The target is a circadian clock KaiB family protein from Nocardioides sp.

Target sequence: MNHDCAIEPGDQAEVSHQFRLFIAGASPRSARARNNLVRVCDDTVPGDYAIEVVDVLDQPDLAEDFSVLATPLVVRVTPLPPRRAVGDFTDLQRLAAAMDLYRLPQEESTT

Starting antibody Fv, with VH and VL each numbered sequentially: VH: EVKLEESGGGLVQPGRSMKLSCVASGFRFRYSRMNWVRQSPEKGLEWIAQIWSKSMNAETYYSDSVKGRFTISRDDSKSSVYLQMKNLRSEDMGIYYCTWGGYRIHNWGQGTSVTVSS VL: DVVMTQTPLSLPVSLGDQASISCRSSQSLDDIFGYPYLHWYLQKPGQSPKLLIHRVSNRASGVPDRFSGSGSGTDFTLKISRVEAEDLGVYFCSQSDVNTSTFGGGTKLELK

Folding the sequences together gives this model.
Amino acid sequence: MNHDCAIEPGDQAEVSHQFRLFIAGASPRSARARNNLVRVCDDTVPGDYAIEVVDVLDQPDLAEDFSVLATPLVVRVTPLPPRRAVGDFTDLQRLAAAMDLYRLPQEESTT
Amino acid sequence: EVKLEESGGGLVQPGRSMKLSCVASGFRFRYSRMNWVRQSPEKGLEWIAQIWSKSMNAETYYSDSVKGRFTISRDDSKSSVYLQMKNLRSEDMGIYYCTWGGYRIHNWGQGTSVTVSS
Amino acid sequence: DVVMTQTPLSLPVSLGDQASISCRSSQSLDDIFGYPYLHWYLQKPGQSPKLLIHRVSNRASGVPDRFSGSGSGTDFTLKISRVEAEDLGVYFCSQSDVNTSTFGGGTKLELK
Repeated sequence: MNHDCAIEPGDQAEVSHQFRLFIAGASPRSARARNNLVRVCDDTVPGDYAIEVVDVLDQPDLAEDFSVLATPLVVRVTPLPPRRAVGDFTDLQRLAAAMDLYRLPQEESTT
Repeated sequence: EVKLEESGGGLVQPGRSMKLSCVASGFRFRYSRMNWVRQSPEKGLEWIAQIWSKSMNAETYYSDSVKGRFTISRDDSKSSVYLQMKNLRSEDMGIYYCTWGGYRIHNWGQGTSVTVSS
Repeated sequence: DVVMTQTPLSLPVSLGDQASISCRSSQSLDDIFGYPYLHWYLQKPGQSPKLLIHRVSNRASGVPDRFSGSGSGTDFTLKISRVEAEDLGVYFCSQSDVNTSTFGGGTKLELK
């Protein structure tokens, strides 16, 4: 089991950027929000993010815990402090700024 | 070190089924998007299917050439991705690569060969 | 569907030559960050492809600086300033969207 793998999945340090994307059912607006969030994360923190999609119709208690009043809503859960943005995120630069993901590409942290 | 190891290829008759497997290590598999890409002399490299992380509902996407015949799936407990291929045609012959990546492919496996011959 | 067209199909060189490979897309690949999702892969003989350059001009880890990429819109170029023996193989360009990718037909870099 462990002779070819030094580290098991789940034993690694978590990714640095964790997001929850709250949606209300499948819709073109929900799909745009998800795709735009993925695009921003891939451009700014490739390989170092996780996105959990939460359908508030399926998980109303979790939506209440996060005070979800409108969808789509993204919450950057980590790093602290948390960040929030509502909409379908068509302005990718605004989404990146809201999630504190604006970084210069020549820095080591993008590798 | 990232490793992607495909298996399950071989000779198959047209109209039959085959399942490919890929075992991954060296990266955060459960948060990763995974793909299958095939290579043939006639068509070159062709993206076939993508599966997103379970946290993004394990969404799946297929090229039109395989939609309805192929199914991509994942098992995060085994760090594995699969490709179930049904109703194989001669046009499906080639080398199948398991790949890690979304907007770009970070890593490719070594490939497993699929020969469709009557 | 975005069609990626590479030229030439075969590029014979001598070691030490400069090489230039063209990739053209059927649609503009421009992006709001100024860098289209256009990538280059090298497949050496008997090996699987490996990422060489991503987002037009960014070299992947371990890729020597003799490789450079440029371009915008529909026209992209990979240049090798001084070809070495380990550079021989087939070069593929590719473009990606969020959940799809398409590849060029490949350019074989080979000795004269």

All structures and binding changes described here come from a computational model that assesses predicted interfaces, not from measurement.

## Trial 1: VH S55T

The swap VH S55T, in CDR-H2, leaves predicted binding about the same. Serine lies against a target strand, hydrogen-bonding to the backbone of I51, touching E52 and pairing backbone to backbone with V53. Threonine preserves all of this, so its extra methyl group seems tolerated but unhelpful. The starting design remains the baseline.

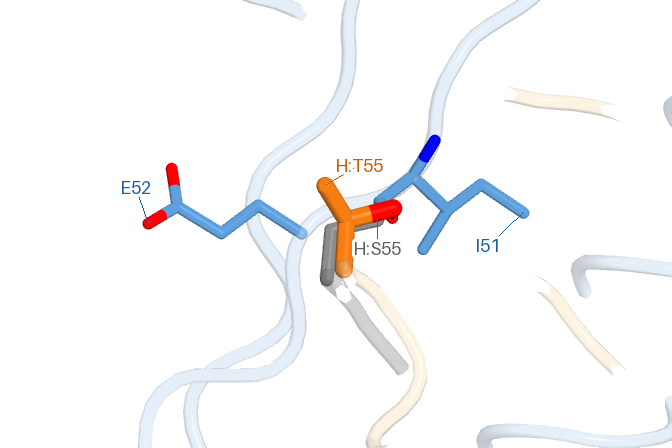
VH S55T beside target I51 and E52, with the old side chain gray, the new one orange and target residues blue. Dashes in these pictures mark polar contacts in a single prediction; some don't hold up in repeat predictions, and the text doesn't count them.

## Trial 2: VH Y31V and VL V98N

With VH Y31V in CDR-H1 and VL V98N in CDR-L3, the antibody is predicted to bind more weakly. In the baseline, VH Y31 rests on target A50, and VL V98 against N35 and V38 on a target helix. The variant cannot be placed reliably. Shrinking the first side chain or making the second polar could cost nonpolar contact, but their effects cannot be separated. Neither swap is kept.

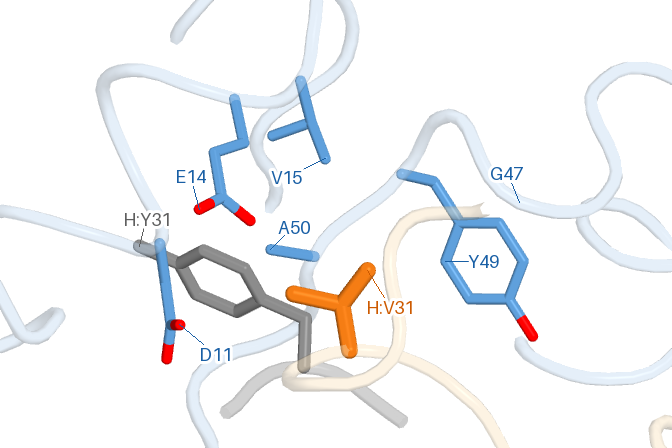
VH Y31V near target V15, Y49 and A50.

## Trial 3: VH Y31N and VH S55N

Combining VH Y31N with VH S55N gives a design predicted to bind far more weakly. Amides replace the ring on target A50 and the hydroxyl beside target I51. No dependable bound arrangement emerges, and this trial alone cannot show which swap is responsible. Both are discarded.

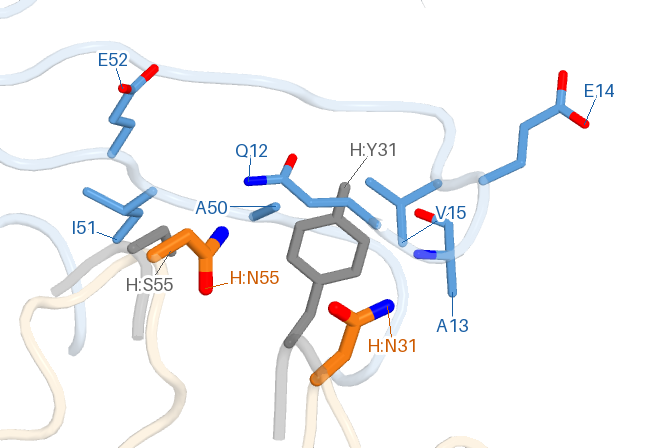
VH Y31N and S55N near target V15, A50, I51 and E52.

## Trial 4: VH Y103W

Predicted binding is essentially unchanged by VH Y103W in CDR-H3. Tyrosine lies against R39 and D42 on the target helix, whereas tryptophan retains only D42. Meanwhile, VL V98 reaches target R39 and VH Y31 reaches target V15. The larger ring appears to redistribute contact without net benefit, and the baseline stands.

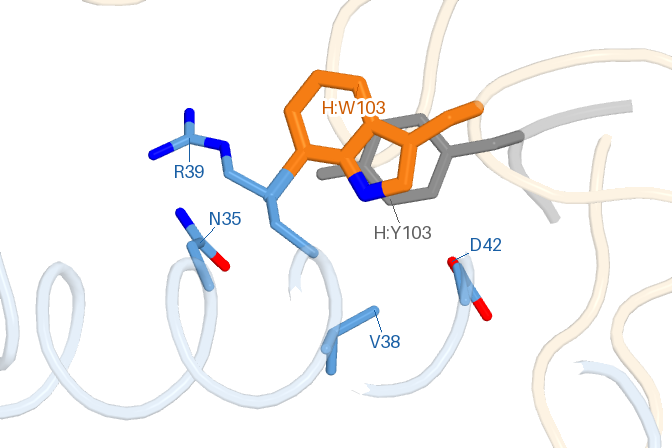
VH Y103W beside target R39 and D42.

## Trial 5: VH S55A

The VH S55A variant is predicted to bind more weakly and is not kept. Alanine lacks the hydroxyl that bonds to the backbone of target I51, and the position of the antibody becomes uncertain. Since threonine is tolerated, that hydroxyl probably helps anchor CDR-H2 to the strand.

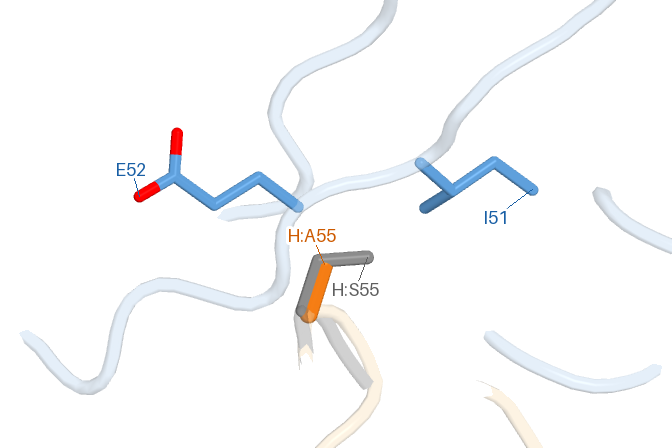
VH S55A beside target I51 and E52.

## Trial 6: VH S55N

On its own, VH S55N is predicted to bind far more weakly, so serine stays. The model finds no reliable placement. Asparagine can form hydrogen bonds, but its longer amide may not fit where the loop meets the backbone of target I51 and V53. This swap alone could account for the loss in trial 3.

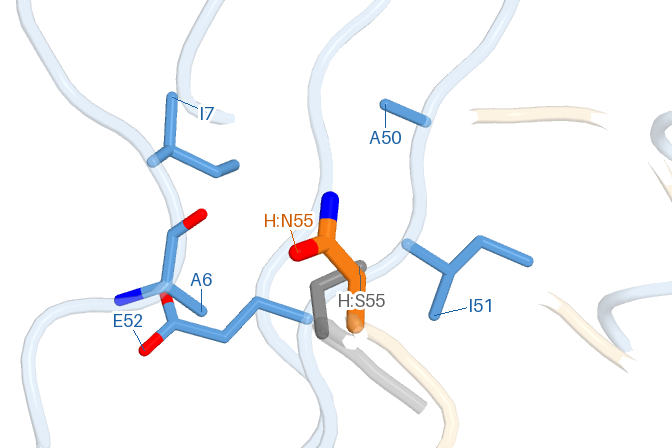
VH S55N near target A50, I51 and E52.

## Trial 7: VH E59Q and VL Y37Q

Together, VH E59Q in CDR-H2 and VL Y37Q in CDR-L1 yield much weaker predicted binding. VH E59 forms a salt bridge with target R34, while VL Y37 leans on target R39 and D43 and hydrogen-bonds to the latter. Glutamine removes the charge from one site and the ring from the other. Either loss could matter, but the resulting complex is too uncertain to interpret, and both swaps are dropped.

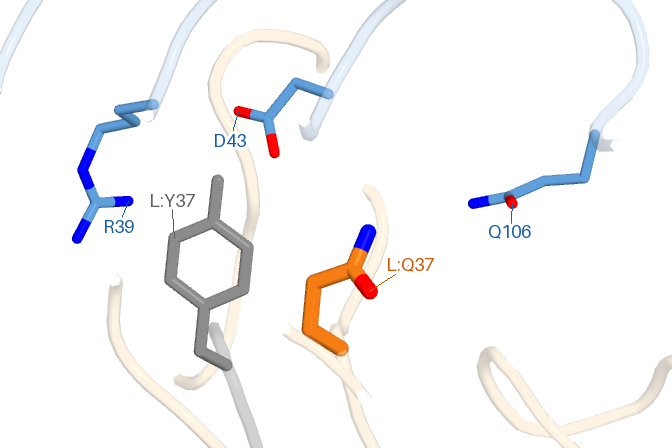
VL Y37Q near target R39 and D43.

## Trial 8: VH S53R and VL F33Y

A design carrying VH S53R in CDR-H2 and VL F33Y in CDR-L1 is predicted to bind far more weakly. VH S53 only grazes target I51, and VL F33 sits against target D43, L92 and Q93. A long arginine might disturb the loop beside the strand, or the added hydroxyl might be awkward to bury. With no trustworthy structure, the cause remains open and the baseline is retained.

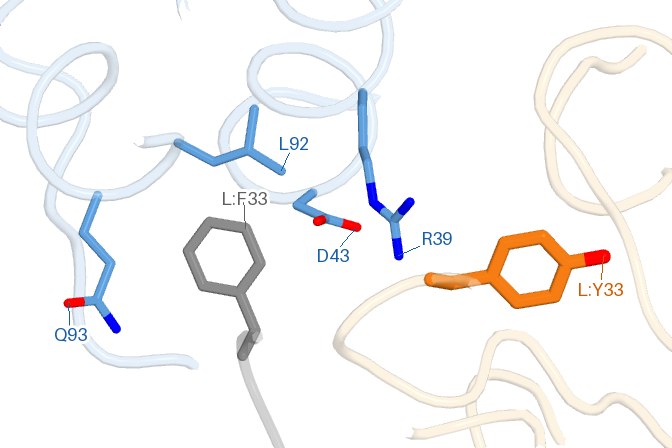
VL F33Y, laid onto the baseline pose, near target D43, L92 and Q93.

## Trial 9: VH S55Y

For VH S55Y, the model predicts far weaker binding, and the swap is rejected. The close fit against target I51 to V53 gives way to an uncertain placement. Tyrosine has a hydroxyl, but at the far end of a bulky ring. Taken together, the variants suggest that this site needs a hydroxyl close to the main chain.

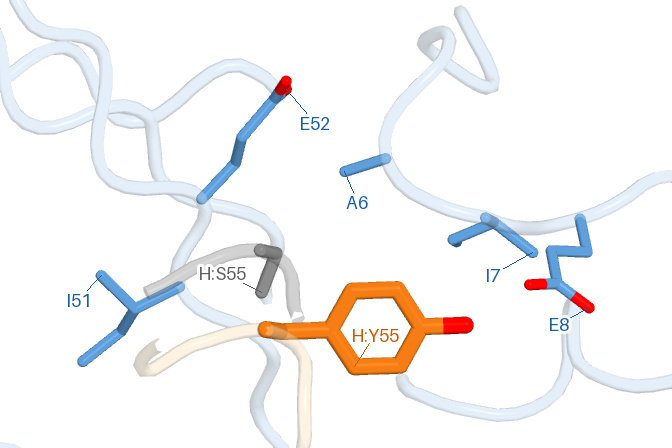
VH S55Y near target E8, I51 and E52.

## Trial 10: VH Y31T

VH Y31T is predicted to bind about as tightly as the baseline, which stays in place. The ring's contact with target A50 gives way to faint contacts with V15, Y49 and A50. The aromatic group thus seems dispensable, which hints, without proving it, that VL V98N contributes to the loss in trial 2.

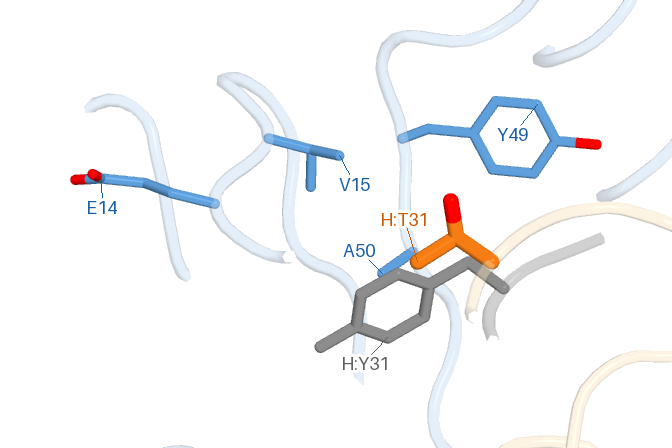
VH Y31T near target V15, Y49 and A50.

## Trial 11: VH Y103G

With VH Y103G, the antibody is predicted to bind more tightly. Glycine gives up the ring's contact with target R39 and only brushes D42, but the antibody shifts and VH Y31 meets target V15. That contact also appears in trial 4 without benefit, so it is an unlikely explanation on its own. Less bulk or greater flexibility may let CDR-H3 settle better beside the helix. This design becomes the baseline.

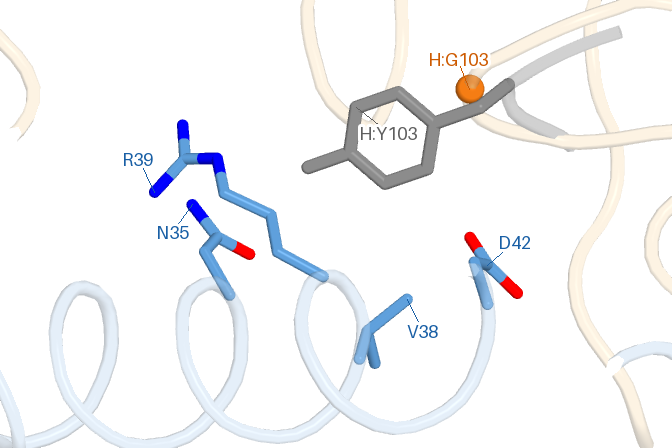
VH Y103G beside target R39 and D42.

## Trial 12: VH R28N

Predicted binding tightens when VH R28N is introduced in CDR-H1. In the current baseline, arginine hydrogen-bonds to the backbone of target E14 and G47 and lies against E14 and V15, all in loops. Asparagine keeps only the V15 contact, and the antibody shifts again. These losses do not explain the gain, although a shorter, neutral side chain may be easier to accommodate. The swap joins VH Y103G in the baseline.

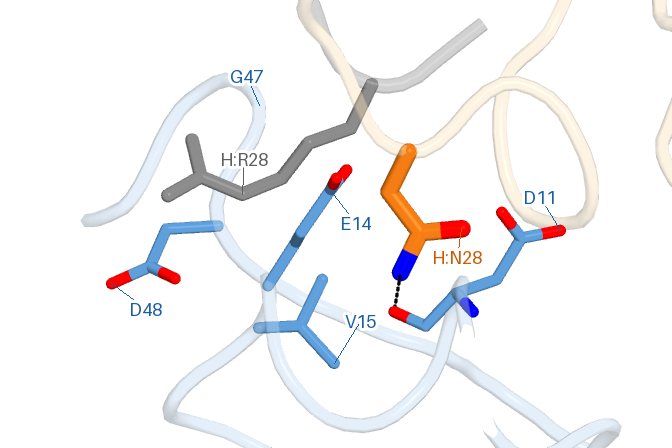
VH R28N near target E14, V15 and G47.

## Trial 13: VH F27K and VH M56Y

The pair VH F27K, in CDR-H1, and VH M56Y, in CDR-H2, is predicted to bind far more weakly. VH F27 has no consistent target contact, but may support its own loop. VH M56 fits against target I51 and V53, a nonpolar surface that a rigid ring may suit less well. The variant has no reliable placement, and neither swap can be singled out. Both are set aside.

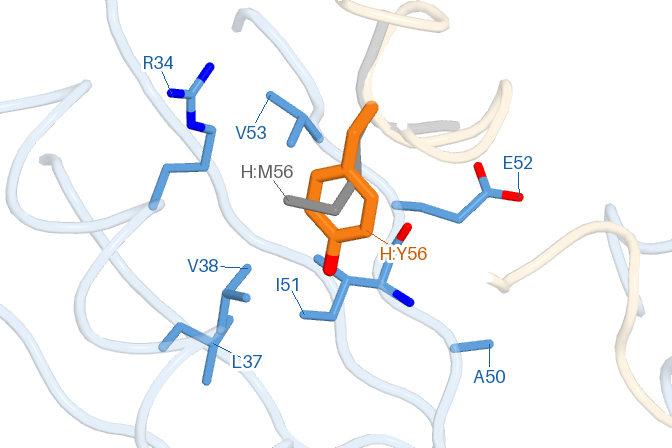
VH M56Y, laid onto the baseline pose, near target V38, I51 and V53.

## Trial 14: VH W52D

The swap VH W52D, in CDR-H2, produces a design predicted to bind more weakly. Tryptophan covers target R34 and V38, whereas aspartate forms a salt bridge with R34. VL N99 gains a hydrogen bond to that arginine, but VL R55 loses its contact and salt bridge with target D43. The new polar bonds apparently cannot offset the lost ring and the distant disruption. The baseline is unchanged.

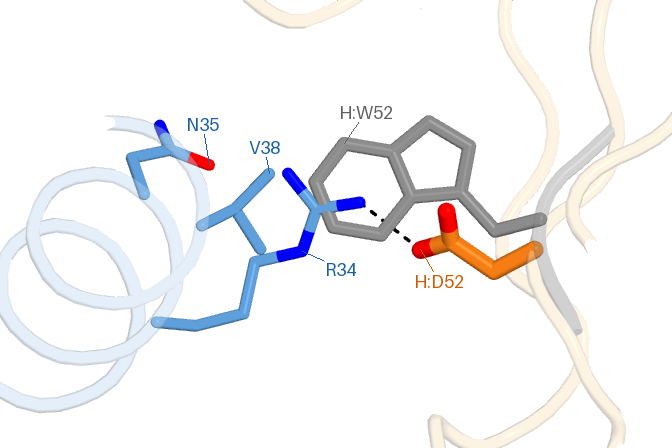
VH W52D beside target R34 and V38.

## Trial 15: VH W52F and VH G102I

Making VH W52F together with VH G102I in CDR-H3 gives an antibody predicted to bind more tightly. Phenylalanine stays against target R34 but no longer reaches V38. VH G102 skims target D42, while isoleucine has no consistent contact. As the antibody shifts, VL N99 hydrogen-bonds to target R34 and VL D97 loses a salt bridge with target R39. A smaller ring may admit VL N99 while still covering R34, or isoleucine may reshape CDR-H3. Neither swap can be credited alone, and both are kept.

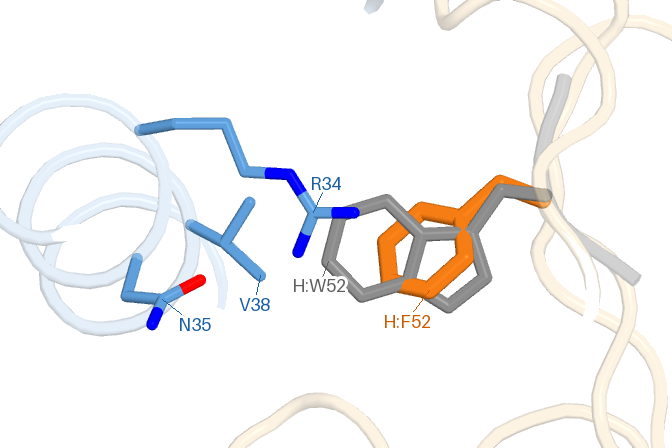
VH W52F beside target R34 and V38.

## What the predictions favor

The best design carries VH R28N, W52F, G102I and Y103G. It has a confidently modelled interface and is predicted to bind far more tightly than the starting antibody.

Final sequence: VH: EVKLEESGGGLVQPGRSMKLSCVASGFNFRYSRMNWVRQSPEKGLEWIAQIFSKSMNAETYYSDSVKGRFTISRDDSKSSVYLQMKNLRSEDMGIYYCTWGIGRIHNWGQGTSVTVSS VL: DVVMTQTPLSLPVSLGDQASISCRSSQSLDDIFGYPYLHWYLQKPGQSPKLLIHRVSNRASGVPDRFSGSGSGTDFTLKISRVEAEDLGVYFCSQSDVNTSTFGGGTKLELK

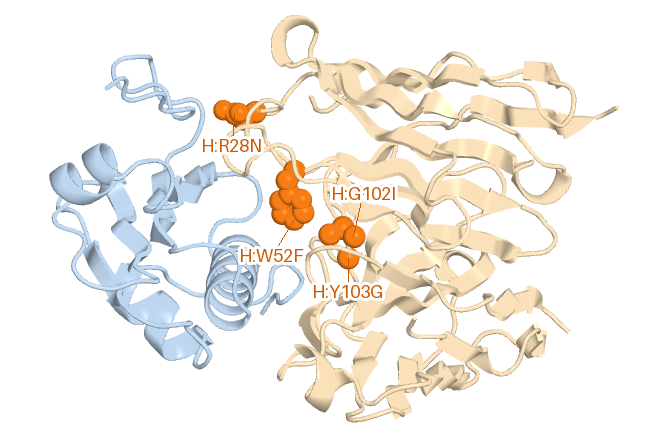
The final complex, with the target pale blue, the antibody pale orange and side chains that differ from the start as orange spheres.

Along the target strand from I51 to V53, the predictions favor a small hydroxyl side chain at VH 55, either serine or threonine. The best design keeps flexible, nonpolar VH M56 next to it, bridging strand and helix.

On that helix, target R34 is met by an aromatic ring at VH 52, acidic VH E59, and polar VH Y61 and VL N99. Basic VH R33 and VL R55 pair with target D42 and D43, while VL Y37 and nonpolar VL V98 cover the region around target R39. Most of these contacts are not tested individually.

The models prefer glycine to an aromatic residue at VH 103 and asparagine to arginine at VH 28, so more contact is not always helpful. They argue against removing the hydroxyl or adding an amide or ring at VH 55, and against trading the ring at VH 52 for aspartate.